Designing a minibinder for aminodeoxychorismate/anthranilate synthase component II

A surface that mixes carboxylates with aromatic and aliphatic side chains poses a double problem. A binder must cover nonpolar groups while supplying partners for the polar groups it takes out of water. The target here, aminodeoxychorismate/anthranilate synthase component II from Nocardioidaceae, presents such a surface, built from loops and short stretches of helix and strand.

Target sequence: MTVLVVDHHDSYTWNLVHLIAGVTGTLPDVVEHDEPGVLERARGYRHLVLSPGPGHPASPRDFALGSAVFQLGRPVLGVCLGMQALAVAYGGTVERIEPAHGEVAAVEHDGTGVFAGVPDGVAAVRYHSLAVTVVPDELRVTATADGVVMGLAHRTLPLHGVQFHPESILSEHGALVIANFLEPV

Starting binder sequence: RIERVQFRLERVDGDLYAIAQYLKDGKIYEETYRIPPRPDAGDRRARRRRAYEFSSELYEELLRR

Folding the sequences together gives this model.
Amino acid sequence: MTVLVVDHHDSYTWNLVHLIAGVTGTLPDVVEHDEPGVLERARGYRHLVLSPGPGHPASPRDFALGSAVFQLGRPVLGVCLGMQALAVAYGGTVERIEPAHGEVAAVEHDGTGVFAGVPDGVAAVRYHSLAVTVVPDELRVTATADGVVMGLAHRTLPLHGVQFHPESILSEHGALVIANFLEPV
Amino acid sequence: RIERVQFRLERVDGDLYAIAQYLKDGKIYEETYRIPPRPDAGDRRARRRRAYEFSSELYEELLRR
Repeated sequence: MTVLVVDHHDSYTWNLVHLIAGVTGTLPDVVEHDEPGVLERARGYRHLVLSPGPGHPASPRDFALGSAVFQLGRPVLGVCLGMQALAVAYGGTVERIEPAHGEVAAVEHDGTGVFAGVPDGVAAVRYHSLAVTVVPDELRVTATADGVVMGLAHRTLPLHGVQFHPESILSEHGALVIANFLEPV
Repeated sequence: RIERVQFRLERVDGDLYAIAQYLKDGKIYEETYRIPPRPDAGDRRARRRRAYEFSSELYEELLRR
């Protein structure tokens, strides 16, 4: 059983691939989100990771898999755009904010799920101009920084999101975040 | 010793670049590598996969320094 990374044409996807490989010892397979047959291929993987990407999670051009990727019965971690897509899939709202261009933020979190064993106030890098502003009832906020949602989890399904970039060299404990996702505590 | 490496892909005037940032002795360094084009590169997916392959080799090379 392996990890599939769904690439939304992000400039940093390869860093995310290397972060995952550092945890598992093997390179994950990568597909582009708009390839034919991604959903069917994804059924063959134990874990799915949705990369960052440009644009808006509600736009099929920017996020081709829509809500269906969250209905496959596989654990999913959405990063940046991928977290925003999780929120949209359950009826949340994503809006433009003052952009973050590589800012390091202190992330306050609840120590659950992907944050198990991660120090509170962990430094993480933000690269985004959109944020989740309305969180749907099916999801709970697991992390915030400066009033911005930095982490989401589905209340009952193994669906997780982080707004920050765990793959950035300035983000602390990114490997632990990935390890927690891959081997739930 | 290089402790951590990240890179991003950037296109400038049709050429594709890997921009490596790495942490060494508490300092951040940046190096830019042009990703060689392949004459028979097909579609966007083929070009992007080749960039991933190049970046993987660069990643391992930088960590060996």

All structures and effects described here come from computational prediction, and none is measured. The starting binder, 65 residues long, has no reliably predicted binding mode. Each trial is compared with the reference, the best design up to that point.

1. Here R4K and R48Q are examined, and predicted binding is diminished. The first substitution exchanges one cation for another in the binder's first strand, and the second removes a charge from its helix. Neither design docks convincingly, so contacts cannot explain the difference.

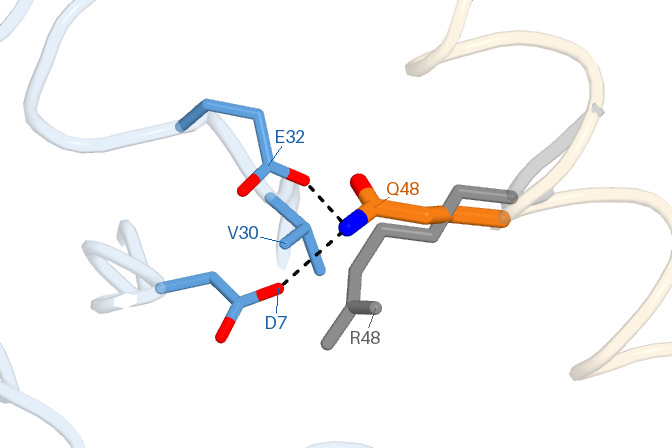
R48Q near target Asp7, Val30 and Glu32, with the old binder laid onto the new pose, the old side chain gray, the new one orange and target residues blue. In every panel, a dashed line is a polar contact in that particular model; the description keeps to bonds found in a majority of the models.

2. The predicted effect of Y59R on binding is a reduction. A helical aromatic residue becomes a flexible cation, but the binder's placement remains uncertain and no structural cause can be assigned. The starting design remains the reference.

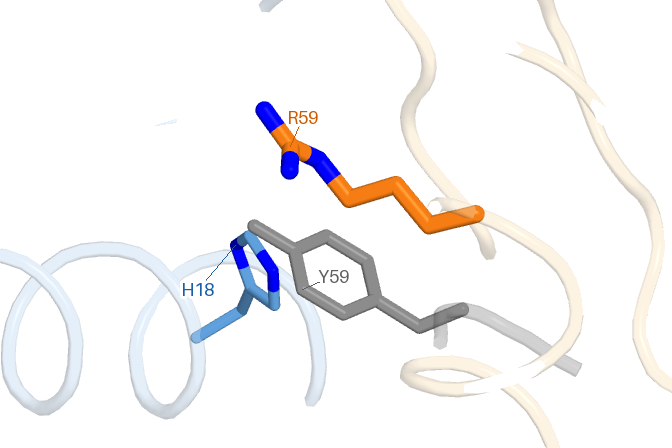
Y59R near target His18.

3. R8K with Y52F makes predicted binding stronger, and a well-defined complex appears. Binder Lys8, in the first strand, lies against target Ser11 and Tyr12. Helical Phe52 packs against target Thr13 and Trp14, and its backbone hydrogen-bonds to Trp14. Losing the tyrosine hydroxyl may make this ring easier to bury, although the gain could come from either substitution. Both are carried forward.

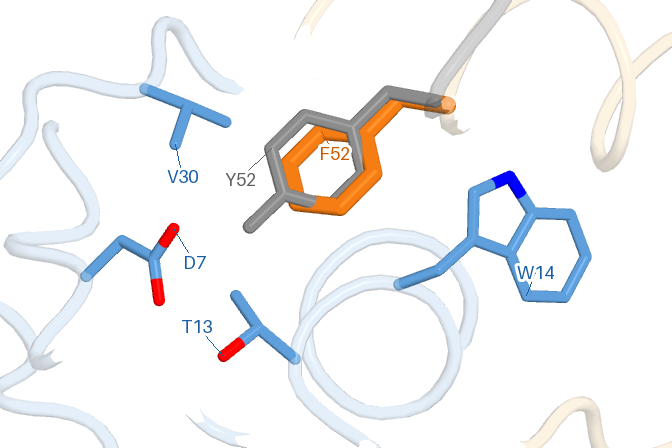
Y52F among target Asp7, Thr13, Trp14 and Val30.

4. The L9K, S55R variant is expected to bind much less tightly than the reference. Binder Leu9 hydrogen-bonds through its main chain to target Ser11, and helical Ser55 touches target Trp14. The variant has no dependable pose. Lysine retains the same backbone groups, so the cost may lie in fitting long, charged side chains at these positions.

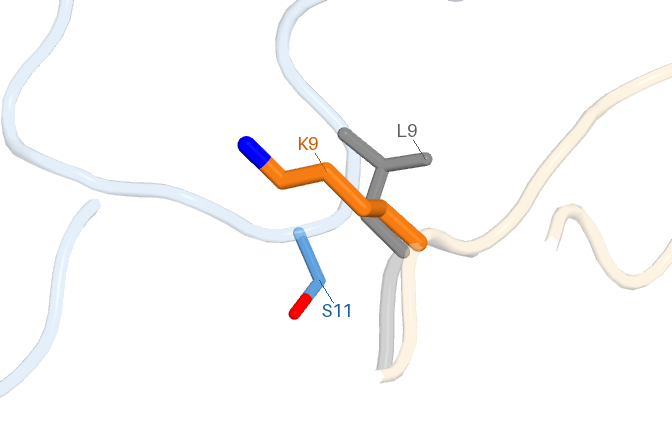
L9K beside target Ser11.

5. Consider R4G with F7P. Predicted affinity is greatly lowered, and the defined complex is lost. In the reference, binder Arg4 packs on target Ile169 and hydrogen-bonds to the backbone of Ser168, Ile169 and Ser171. Binder Phe7 rests on target Trp14, with its backbone bonded to Asn15. Glycine and proline remove these side chains, and both suit strands poorly.

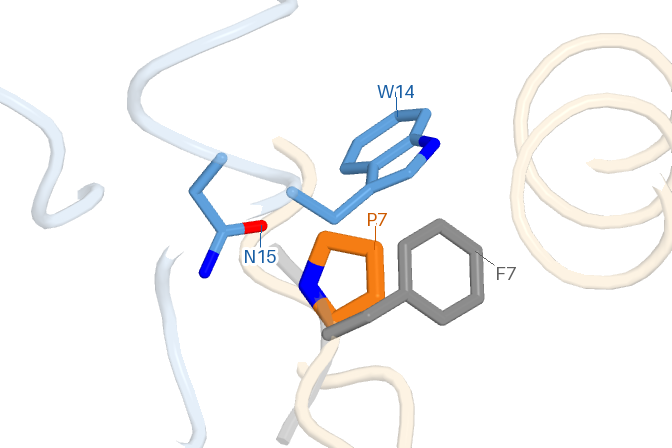
F7P near target Trp14 and Asn15, with the variant laid onto the earlier design's pose.

6. Here F7Y and F52M are examined, and modelled binding is diminished. Both binder phenylalanines contact target Trp14 in the reference, whereas the variant cannot be placed with confidence. An added hydroxyl at position 7 or a missing ring at position 52 could disturb this packing.

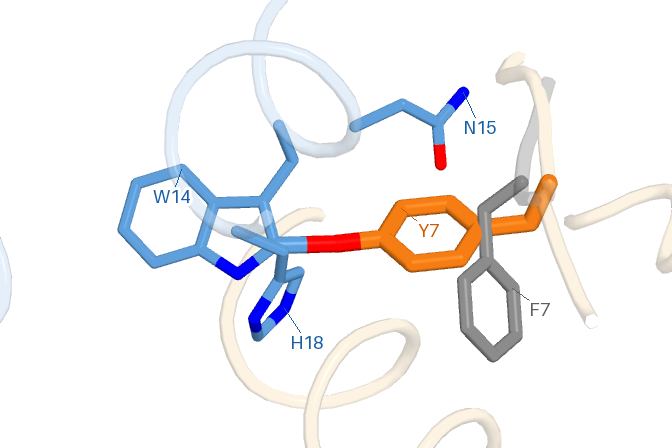
F7Y near target Trp14, Asn15 and His18.

7. The predicted effect of K8L on binding is a large reduction. Binder Lys8 lies along target Ser11 and Tyr12, and this substitution alone leaves the docking uncertain. Hydrophobicity is evidently insufficient here. A slender chain ending in an amine may fit better than branched leucine or the broader-tipped arginine of the starting design.

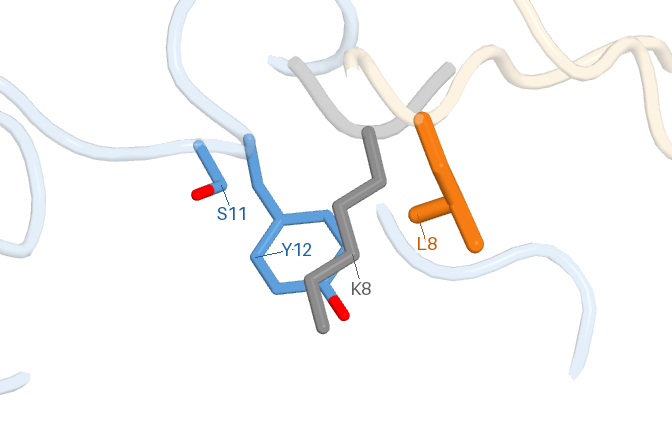
K8L beside target Ser11 and Tyr12.

8. Q6A with K8A makes predicted binding much weaker. Binder Gln6 packs against target Asn15 and Ile169 and hydrogen-bonds to the Ile169 backbone. Alanine cannot supply that side-chain bond, and at position 8 it offers Tyr12 little surface. These losses plausibly explain why no clear binding mode survives.

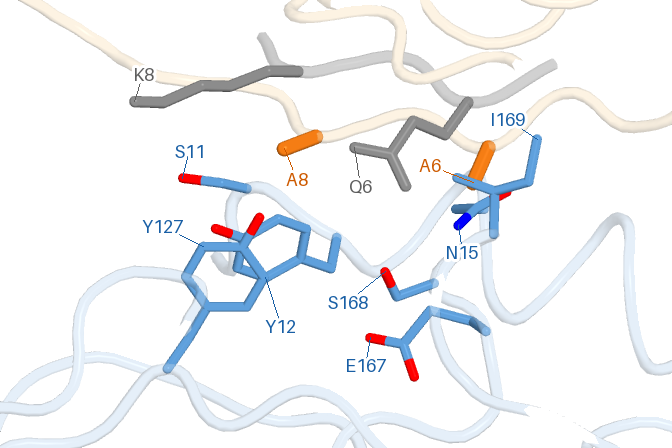
Q6A and K8A near target Ser11, Tyr12, Asn15 and Ile169.

9. The L9T, R44K, F52L, S55N variant is predicted to bind far less tightly and has no settled pose. In the reference, helical Arg44 hydrogen-bonds to target His9 and forms salt bridges with Glu32 and Asp34. The other substitutions alter the binder beside target Ser11, Thr13 and Trp14. With so many contacts affected, no single cause can be identified.

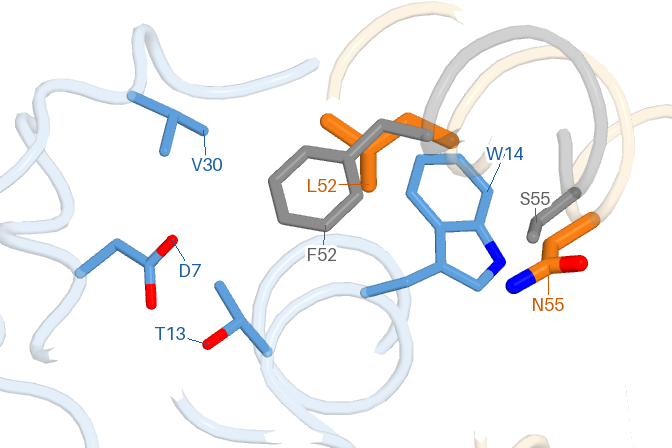
F52L and S55N near target Asp7, Thr13, Trp14 and Val30.

10. Consider Q6W with F7W. Computed affinity is sharply lowered, and the docking becomes unreliable. Tryptophan replaces both the amide that bonds to target Ile169 and the ring that meets Trp14. Adjacent indoles may be too bulky for a strand lying this close to the target.

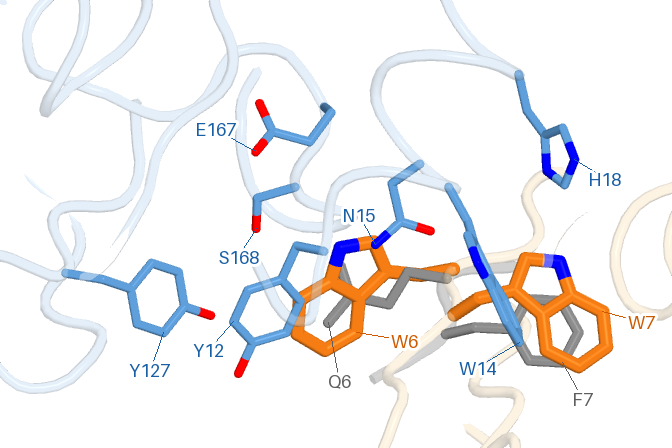
Q6W and F7W near target Tyr12, Trp14, Asn15 and Ser168.

11. Here L23F and R48K are examined, and predicted binding is greatly diminished, with no firm pose remaining. Binder Leu23, in the second strand, only grazes target Ile169. Helical Arg48 forms a salt bridge with target Asp7, packs on His9 and hydrogen-bonds to the Asp10 backbone. Lysine keeps the charge but lacks the branched guanidinium group, making R48K the likelier, though unproven, cause.

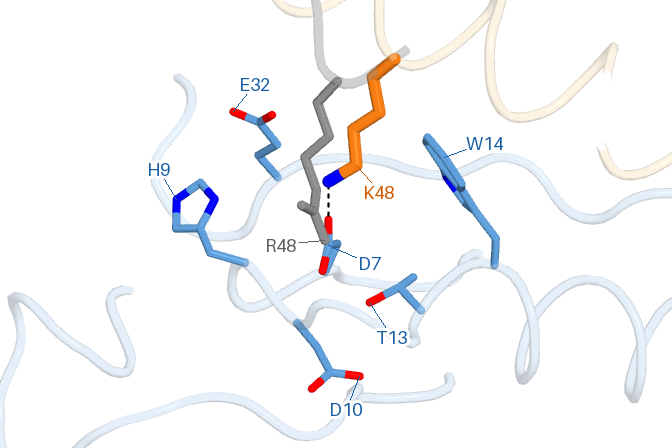
R48K among target Asp7, His9, Asp10 and Glu32.

12. The predicted effect of S56D on binding is a large improvement. Helical Ser56 already hydrogen-bonds to target Trp14 and His18, and aspartate keeps both partners. Its carboxylate is probably a better acceptor for their ring NH groups. The gain comes despite lost packing between position 56 and Trp14, binder Arg45 and target Asp34, and binder Tyr59 and His18. This variant becomes the reference.

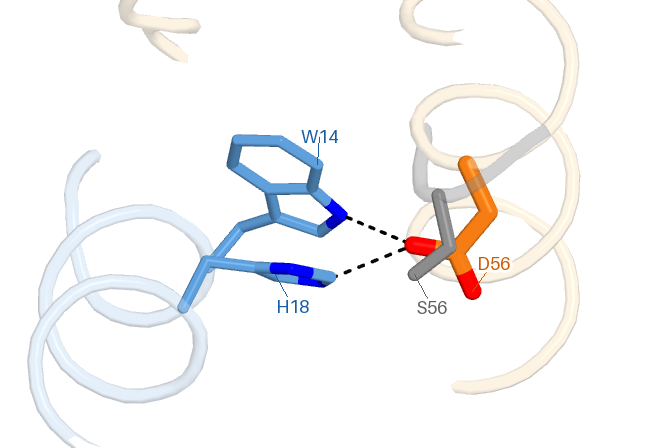
S56D beside target Trp14 and His18.

13. S55M makes predicted binding stronger and is carried forward. Both serine and methionine touch target Trp14, but the longer nonpolar chain presumably covers the indole better. This is consistent with the poor showing of arginine and asparagine here, although neither was tested alone. Binder Arg44 loses its salt bridges to target Glu32 and Asp34, so these appear dispensable.

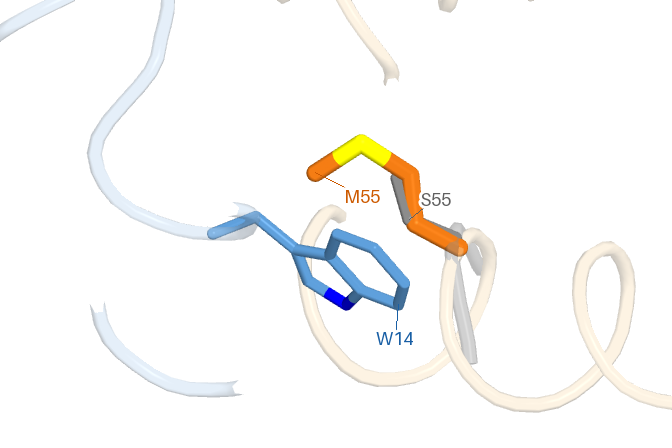
S55M beside target Trp14.

14. The F7D, R45K variant is expected to bind much less tightly, and its placement is unresolved. Aspartate substitutes a charge for the binder ring that packs on target Trp14. Lysine replaces helical Arg45, which lies against target Glu32 and Glu35 and forms salt bridges with Glu32 and Asp34. Either change could be responsible.

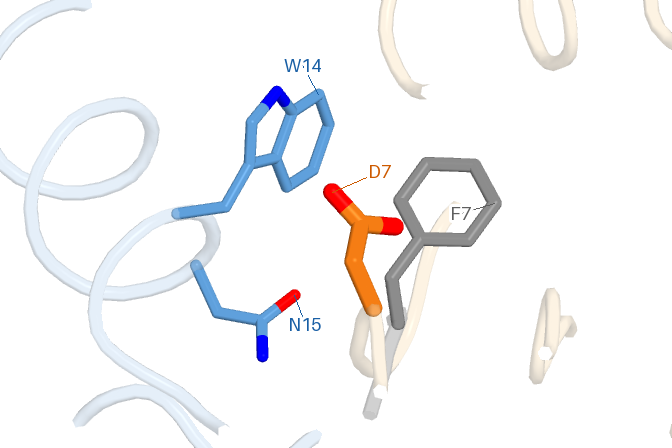
F7D near target Trp14 and Asn15, with the variant laid onto the earlier design's pose.

15. Consider Q6E, Q21F, Y22L and Y59L together. Predicted affinity is raised. Binder Glu6 retains glutamine's hydrogen bonds to target Ser168 and the Ile169 backbone, and its packing now extends from Ile169 to Tyr12 and Asn15. Leu59 takes over tyrosine's contact with target Trp14. In the second strand, Phe21 merely brushes Ile169, as glutamine did, while Leu22 loses a marginal contact with it. Glu6 is a plausible contributor, but its effect is not isolated. All four substitutions are kept.

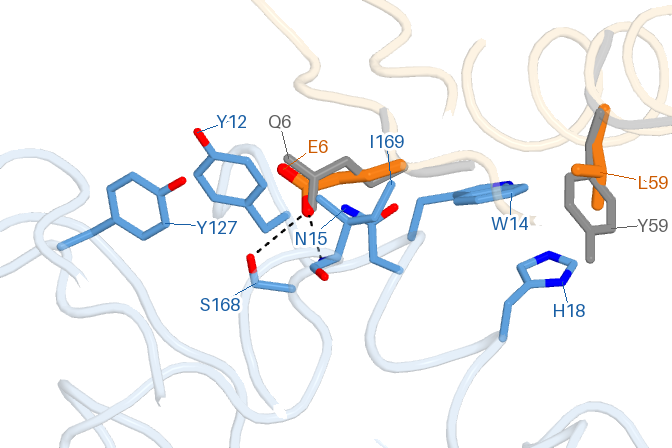
Q6E and Y59L near target Tyr12, Trp14, Asn15, Ser168 and Ile169.

The best design combines Q6E, R8K, Q21F, Y22L, Y52F, S55M, S56D and Y59L. It has a confidently modelled interface and is predicted to bind far better than the starting binder.

Final binder sequence: RIERVEFKLERVDGDLYAIAFLLKDGKIYEETYRIPPRPDAGDRRARRRRAFEFMDELLEELLRR

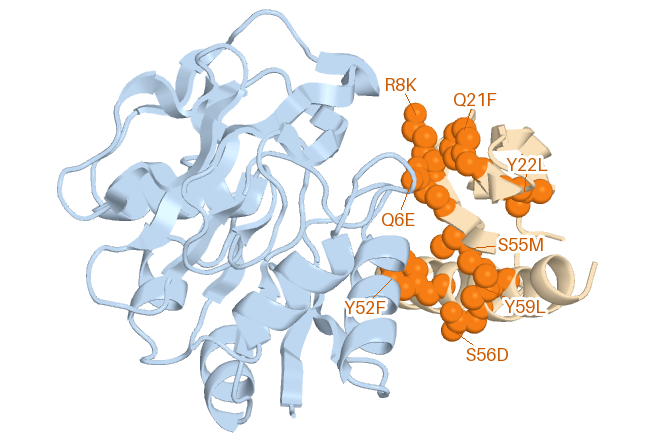
The final complex, with the target pale blue, the binder pale orange and side chains that differ from the start shown as orange spheres.

The predictions favor surrounding target Trp14 with nonpolar side chains, here Phe7, Phe52, Met55 and Leu59, while a carboxylate at binder position 56 hydrogen-bonds to Trp14 and His18. Along the first strand, they favor glutamate or glutamine at position 6 for the target's Ser168–Ile169 loop, lysine at position 8 against Tyr12, and backbone bonds from Phe7 to Asn15 and from Leu9 to Ser11. Binder Arg4 and Ile28 cover target Ile169. The target's acidic residues are met by arginines, with Arg48 pairing with Asp7 and Arg45 with Glu32 and Asp34.

The predictions argue against leucine at position 8. With less certainty, because the substitutions came in groups, they also disfavor replacing either phenylalanine beside Trp14, putting glycine, proline or tryptophan into the contacting strand, trimming positions 6 and 8 to alanine, placing arginine or asparagine at position 55, and exchanging Arg45 or Arg48 for lysine.